# Substitutions in a nanobody against a Streptomyces ATP-binding protein

Our target was an ATP-binding protein from Streptomyces, or possibly one domain of it: MTAQTIATRDEGELLLQSRFHAAVLARVRIEVDLHASMTTLTEQRRAHFVLAAHEVMCNAVRHGGGEGTLRLYRSADGVCCQVTDEGPGLSEDMIPRTLPSPDVSNGRGLWLVRELTDRLEIARHAAGTSITFAMGLDAA

Here is the starting nanobody, numbered sequentially rather than by an antibody scheme: QVQLQESGGGLVQAGGSLRLSCAVSGIILEDAQVYWYRQAPGKQRELVAIIWWKDLTVYADSAKGRFTISRDNTKNTVYLQMDNLKPEDTAVYYCNAEIDGIEYWGQGTQVTVSS

Co-folded model of the target and the binder:
Amino acid sequence: MTAQTIATRDEGELLLQSRFHAAVLARVRIEVDLHASMTTLTEQRRAHFVLAAHEVMCNAVRHGGGEGTLRLYRSADGVCCQVTDEGPGLSEDMIPRTLPSPDVSNGRGLWLVRELTDRLEIARHAAGTSITFAMGLDAA
Amino acid sequence: QVQLQESGGGLVQAGGSLRLSCAVSGIILEDAQVYWYRQAPGKQRELVAIIWWKDLTVYADSAKGRFTISRDNTKNTVYLQMDNLKPEDTAVYYCNAEIDGIEYWGQGTQVTVSS
């Protein structure tokens, strides 16, 4: 039993919960990769998932007050990452449908997450933003 | 101060190969995420390939199996090997490097594939 277990929702078993800020992004990314390597994701889809986690964490650092919390979940049919921050937030209708121009730094990461993962959800609440993305697992 | 210089573009027959280079100065390449993008006339710029920390690579569907991104940290250069080229690969190819949210772009190199 972890020291504190957050109640699971539809996302499955909590594998990792980590508070992050700019100085620890590389370490958290390595932990996400480790857990993703224990799933049936292909090497390519694992790489996509880790890149998505990096991009969403970078988004929280740049726009969410410099820190956030990453939670990684696993269910029978998928792996899911949720990043929460205290920033001004985005709605899903603000995610670019195409690659933004080079001058728009905050749109490319979320566009990549949408393109590289199976599910992307953005939830805005009074205290900040939650970004959730997921990959379906491949059959064993 | 920071410069990215693409080279290796040109005219090539369908089925042929080209190797693009992106020479980087002013930053340590090993620490950067490096992207290749392309933009054909009248189309939106699209991702081609990414090389990331520890040589983790990502390819767009249009590039898989035909293109290979790689880097040589001793020469501070990223490569895009393009094999089995098709007319629809005709575009200006751009190199982009990012370190901690700061981006640097090259000027682009033209690739033209004739049938």
């Amino acid at each position: 039993m972890t020291a504190q277990t957050i109640a699971t929702r539809d996302e499955g078993e909590l594998l990792l919960q980590s508070r992050f800020h700019a100085a620890v992004l590389a370490r958290v990314r390595i932990e996400v990769d480790l857990h993703a390597s224990m799933t049936t994701l292909t090497e390519q889809r694992r790489a996509h998932f880790v890149l998505a986690a990096h991009e969403v964490m970078c988004n929280a650092v740049r726009h969410g007050g410099g820190e956030g919390t990453l939670r990684l979940y696993r269910s029978a049919d998928g792996v899911c990452c949720q990043v929460t921050d205290e920033g001004p937030g985005l709605s899903e209708d603000m995610i670019p449908r195409t690659l933004p121009s080079p001058d728009v730094s905050n749109g490319r990461g979320l566009w990549l997450v949408r393109e590289l993962t199976d599910r992307l959800e953005i939830a805005r609440h009074a205290a900040g933003t939650s970004i959730t993305f997921a990959m379906g697992l491949d059959a064993a | 101060q920071v410069q990215l210089q693409e080279s290796g573009g040109g005219l090539v027959q369908a089925g042929g190969s080209l190797r693009l280079s992106c020479a980087v100065s002013g930053i340590i390449l090993e620490d950067a995420q490096v992207y290749w993008y392309r933009q054909a006339p009248g189309k939106q710029r699209e991702l081609v390939a990414i090389i990331w920390w520890k040589d983790l690579t990502v390819y767009a569907d249009s590039a898989k199996g035909r293109f290979t991104i790689s880097r040589d940290n001793t020469k501070n250069t990223v490569y895009l090997q393009m094999d089995n080229l098709k007319p629809e690969d005709t575009a200006v190819y751009y190199c982009n490097a990012e370190i901690d949210g700061i981006e640097y772009w090259g000027q682009g190199t033209q690739v033209t594939v004739s049938s």

All structures and binding outcomes came from computed models of the complex, and none was measured.

## 1. Q33N+W52T+V58F

The first design, Q33N+W52T+V58F in CDR1 and CDR2, was predicted to be neutral. Binder position 33 gave up its hydrogen bond to the target's His54. Trp52 had covered target residues Arg29, Val50, Leu51 and His54, whereas threonine reached only Leu51, and position 58 traded the target's His48 for Leu112. The pose shifted and CDR3 found new contacts, perhaps offsetting the losses. The starting nanobody remained the parent, our best design so far.

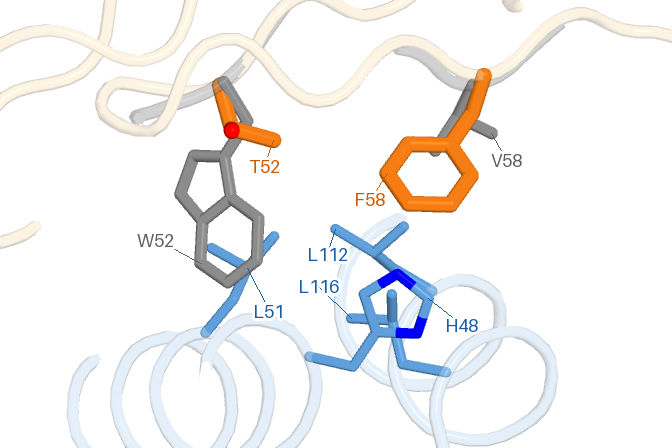
V58F and W52T near target His48, Leu51, Leu112 and Leu116, with the old binder laid onto the new pose, old side chains gray, new ones orange and target residues blue. The close-ups each come from a single predicted structure, whose polar contacts are dashed; only those that persist from model to model count as bonds in the text.

## 2. I50K+W53Y+L56Q

I50K+W53Y+L56Q, all in CDR2, gave a large predicted loss. The original side chains had rested against the target's Leu112, Arg29, Ile30 and Ala47. More polar replacements may have suited that surface poorly, but the complex could not be modelled reliably, and we cannot single out a culprit.

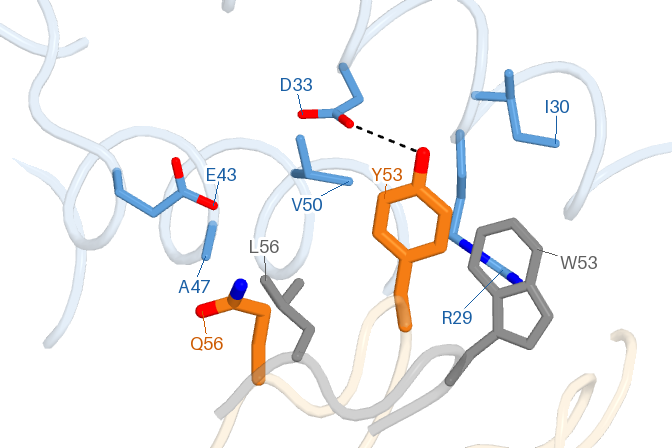
W53Y and L56Q with target Arg29, Ile30, Ala47 and Val50.

## 3. E103I

In CDR3, E103I was predicted to be harmless. The glutamate's salt bridge to the target's Arg108 gave way to an isoleucine contact with Ser105, so that bridge seemed dispensable in this pose. With nothing gained, the parent stayed.

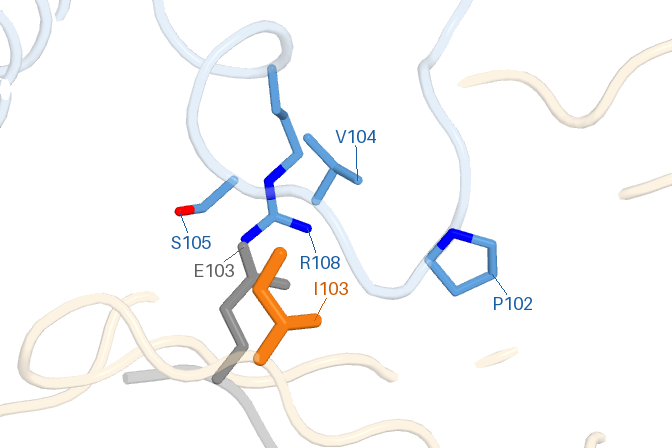
E103I beside target Pro102, Val104, Ser105 and Arg108.

## 4. W52S

W52S, in CDR2, was predicted to be helpful and became the parent. Of the tryptophan's broad footprint, serine kept only the target's Leu51. But notice the binder's neighbouring Trp53: as the pose shifted, it left target Ile30 and settled against Leu51 and His54. Removing one bulky ring may have let the other sit better.

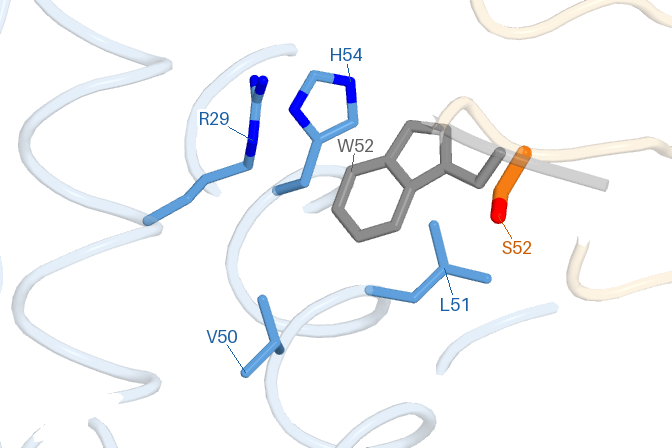
W52S with target Arg29, Val50, Leu51 and His54.

## 5. Q33V

On that new parent, Q33V in CDR1 brought a large predicted gain and was carried forward. Glutamine had been hydrogen bonding to the target's Glu55; valine leaned on Leu51 instead, while the binder's Val58 moved from target Leu112 to Leu116. A flexible polar side chain pays to shed water and hold still, and perhaps its hydrogen bond had not repaid that cost.

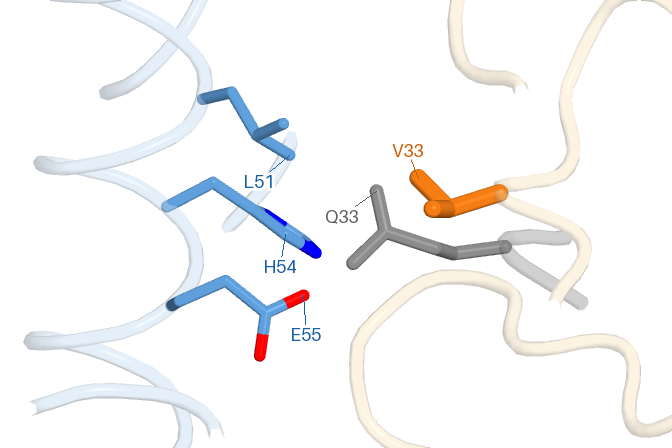
Q33V facing target Leu51, His54 and Glu55.

## 6. I50M

I50M, in CDR2, was predicted to be harmful. Isoleucine had lain against the target's Leu112, whereas methionine reached to Leu51, which the binder's Val33 no longer touched. Both side chains are hydrophobic, so the compact, branched shape probably mattered.

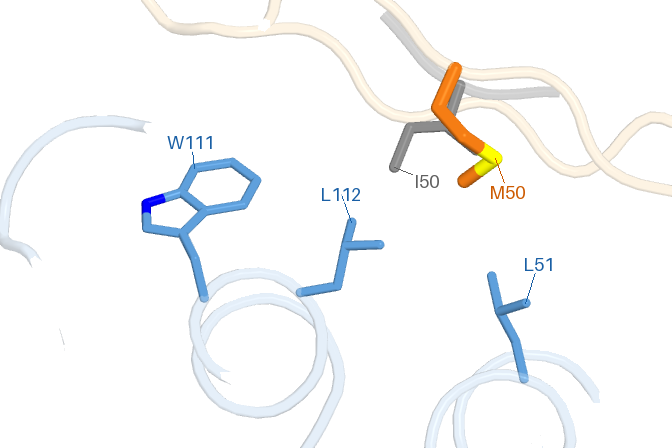
I50M among target Leu51, Trp111 and Leu112.

## 7. Y35I

Next came Y35I in CDR1, and a predicted loss. Tyrosine had pressed against the target's Arg108 and hydrogen bonded to both it and Glu55. Isoleucine still touched Arg108, but had no hydroxyl to offer those charged groups, which likely explained the cost.

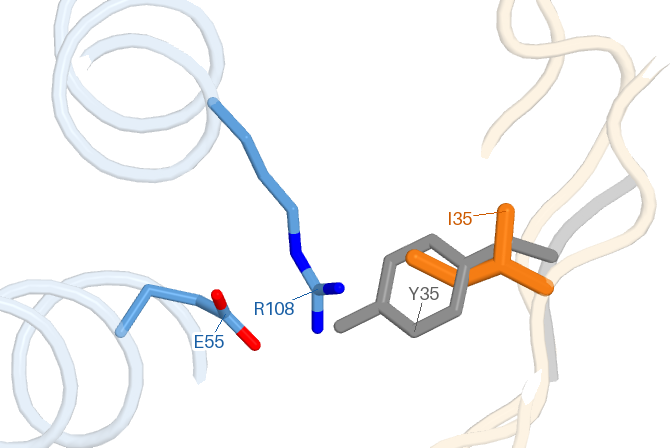
Y35I with target Glu55 and Arg108.

## 8. E103D

Shortening a CDR3 acid with E103D made no appreciable predicted difference. In this parent, Glu103 formed salt bridges with the target's Arg62 and Arg108 and a hydrogen bond with Ser105. Aspartate kept the bridges and lost only that bond, apparently an expendable one. The parent retained glutamate.

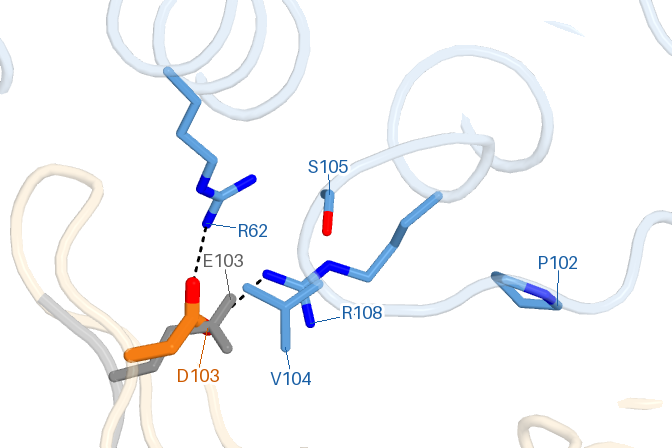
E103D near target Arg62, Ser105 and Arg108.

## 9. E103Y

At the same position, E103Y was predicted to be harmful. Tyrosine lay against the target's Arg62 and Arg108 and hydrogen bonded to the latter, but the salt bridges went, as did the bond from the binder's Gly101 backbone to Arg62. Why had isoleucine been tolerated earlier? Perhaps charge mattered more once Arg62 was engaged, or perhaps the ring was too bulky.

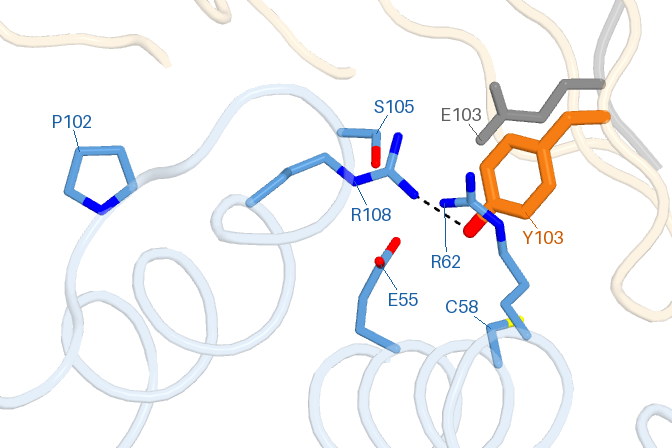
E103Y with target Arg62, Ser105 and Arg108.

## 10. E98R

Reversing a CDR3 charge with E98R produced a large predicted loss. Glu98 had sat near the target's like-charged Glu55, though it hydrogen bonded to His54. Arginine ended up beside the target's Arg62 and Arg108, plausibly a worse repulsion. The pose shifted, and the binder's framework residues Tyr37 and Leu47 lost their respective holds on Arg108 and Trp111.

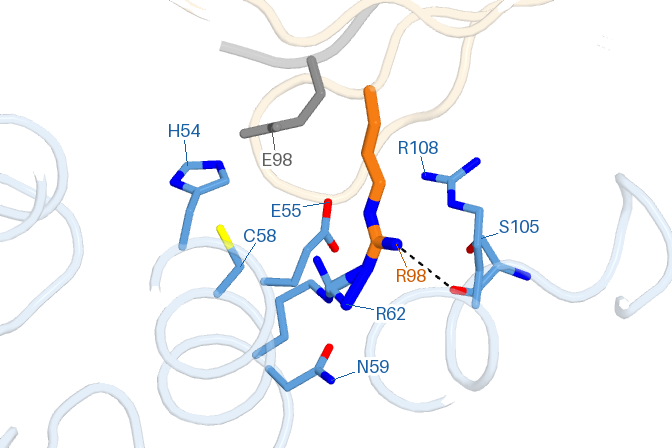
E98R among target His54, Glu55, Arg62 and Arg108.

## 11. Y35F+W53T+G101V

Y35F+W53T+G101V changed every CDR and was predicted to be very harmful. Phe35 lacked the hydrogen bonds to target Glu55 and Arg108, and Thr53 kept none of tryptophan's contacts with Arg29, Leu51 and His54. Position 101 exchanged its backbone bond to target Arg62 for packing against Cys58, Val61 and Arg62. Any of these changes could have contributed.

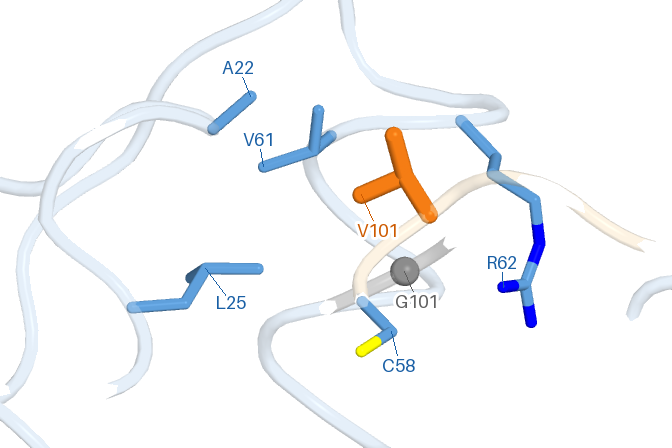
G101V beside target Cys58, Val61 and Arg62.

## 12. K54N

K54N, in CDR2, was predicted to be harmless, and was not kept. It removed a positive charge near the target's Arg46, but asparagine found no lasting partner. That repulsion had presumably been mild.

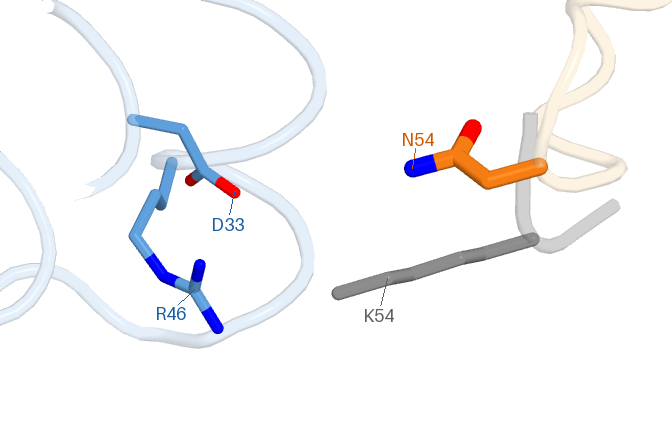
K54N with target Asp33 and Arg46.

## 13. V33I

V33I, in CDR1, left predicted binding about level, so valine stayed. Valine had rested on the target's Leu51, while isoleucine only grazed Leu51, His54 and Glu55. This suggested that the earlier gain owed more to replacing glutamine with something nonpolar than to one particular contact.

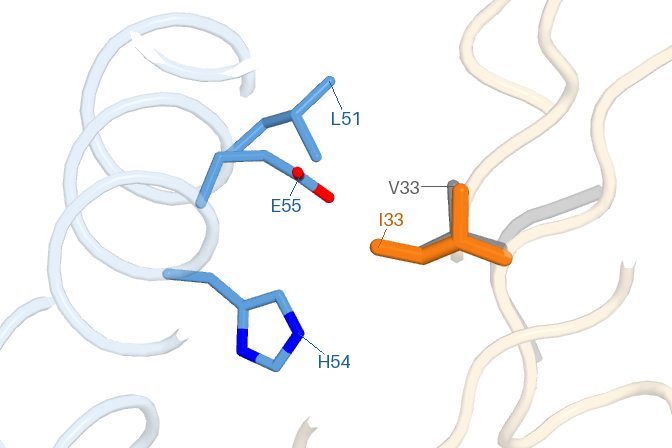
V33I facing target Leu51, His54 and Glu55.

## 14. W53A+G101A+I102R

With W53A+G101A+I102R, in CDR2 and CDR3, we saw a large predicted loss. Ala53 let go of the target's Arg29, Leu51 and His54. Ala101 touched target Cys58 and Val61 but lacked the backbone bond to Arg62, and position 102 made no consistent contact before or after. Like design 11, this removed Trp53 and Gly101 together, so their contributions could not be separated.

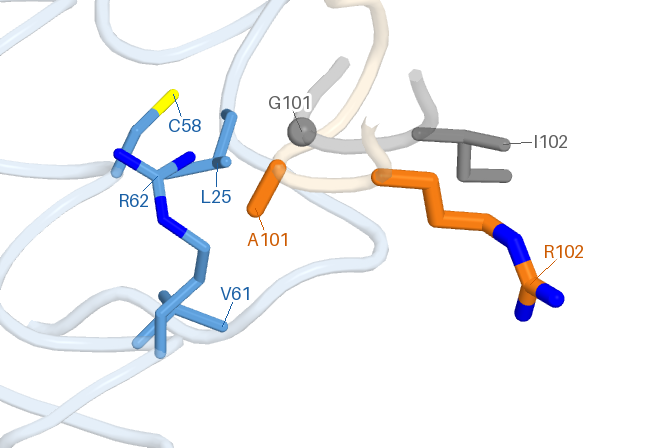
G101A and I102R near target Leu25, Cys58, Val61 and Arg62.

## 15. K54N+L56V+E98V

K54N+L56V+E98V, also in CDR2 and CDR3, was predicted to be helpful and became the parent. This time Asn54 hydrogen bonded to the backbone of the target's Ala47. Val56 kept leucine's contacts with target Ala47, His48 and Leu51, and added Leu116. Val98 gave up the bond to target His54 but removed the like charge near Glu55. Elsewhere, the binder's Asp31 gained a salt bridge to Arg29. Since K54N alone had been neutral, the gain seemed to require at least one of its companions.

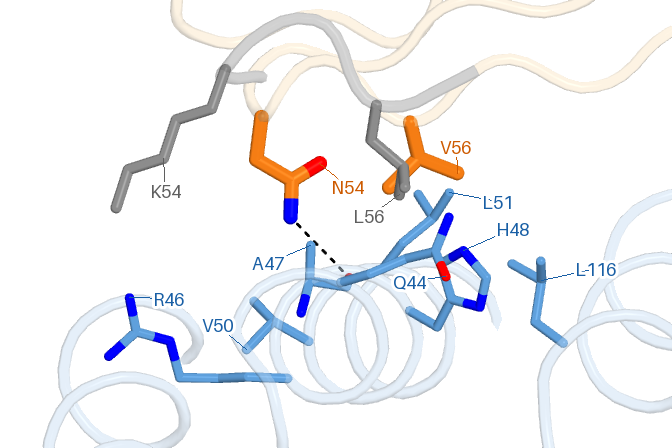
L56V and K54N with target Arg46, Ala47, His48, Leu51 and Leu116.

## 16. V98E

V98E undid the CDR3 substitution and was predicted to be neutral, so Val98 stayed. Valine had only brushed the target's Arg108; glutamate recovered both the bond to His54 and the awkward proximity to Glu55, which may have cancelled out. That pointed to L56V, alone or with K54N, as the likely source of the preceding gain.

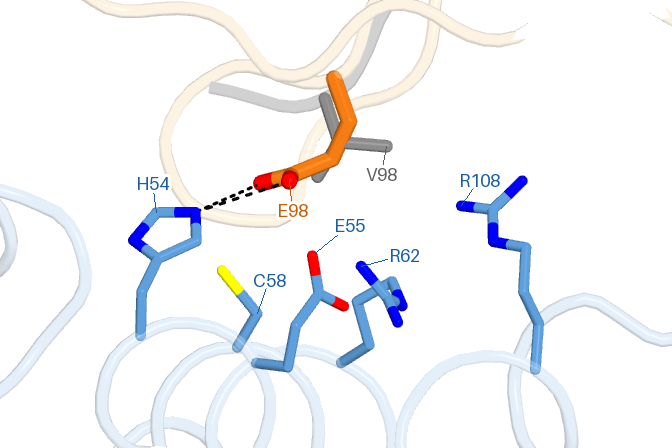
V98E among target His54, Glu55, Arg62 and Arg108.

## 17. D100N

D100N, in CDR3, brought neither a predicted gain nor a loss. A glancing contact with the target's Ala22 became closer, but neither this nor the missing charge seemed to matter, and the parent stood.

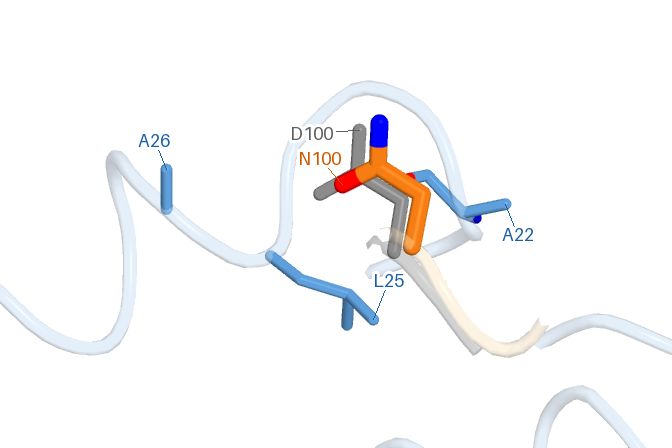
D100N beside target Ala22, Leu25 and Ala26.

## 18. A32S+W53F+V98E

A32S+W53F+V98E, spread across the CDRs, was predicted to be harmless but did not displace the parent. Position 32 had no stable target partner either way, and Glu98 again bonded to the target's His54. Phe53 preserved tryptophan's contacts with target Arg29, Val50, Leu51 and His54, suggesting that a smaller aromatic ring could do the same job.

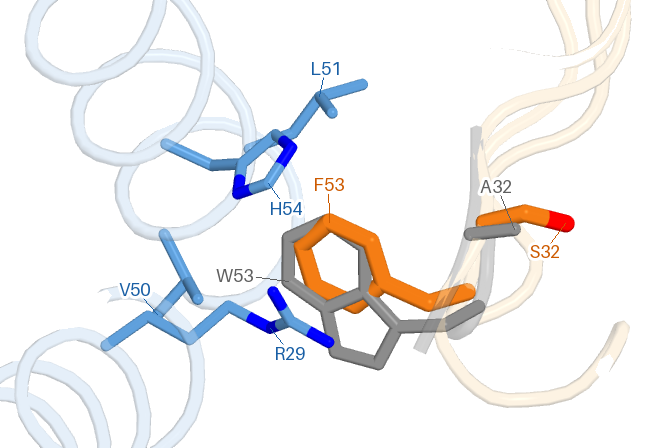
W53F and A32S with target Arg29, Val50, Leu51 and His54.

## What the predictions favored

The best overall was design 15, which carried Q33V+W52S+K54N+L56V+E98V and showed a large predicted gain over the start: QVQLQESGGGLVQAGGSLRLSCAVSGIILEDAVVYWYRQAPGKQRELVAIISWNDVTVYADSAKGRFTISRDNTKNTVYLQMDNLKPEDTAVYYCNAVIDGIEYWGQGTQVTVSS

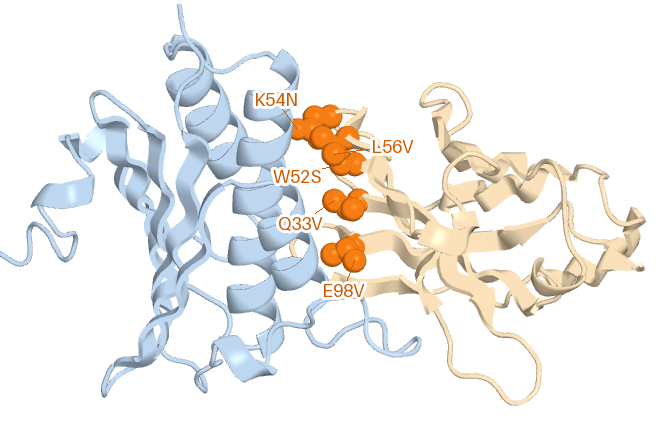
The whole final complex, with the target pale blue, the binder pale orange and side chains that differ from the start as orange spheres.

So what did this target want? Along the helical surface around its Leu51, Trp111, Leu112 and Leu116, the predictions favored hydrophobic partners: the binder's Leu47, the branched Ile50, Val56 and Val58, and an aromatic ring at 53. They preferred a small serine to tryptophan at binder position 52, and valine or isoleucine to glutamine at 33.

Around the target's charged residues, the favored design offered polar partners. The binder's Tyr35 hydrogen bonded to Glu55, its Tyr37 and Asn96 bonded to Arg108, and its Asp31 and Glu103 paired with Arg29 and Arg62, respectively. Of those binder positions, only 35 and 103 were varied, and either acid served at 103.

The predictions argued against methionine at binder position 50, isoleucine at 35, tyrosine at 103 and especially arginine at 98, beside the target's own arginines. They also strongly disfavored combinations that made the hydrophobic face of CDR2 more polar, or that removed the ring at 53 while replacing Gly101.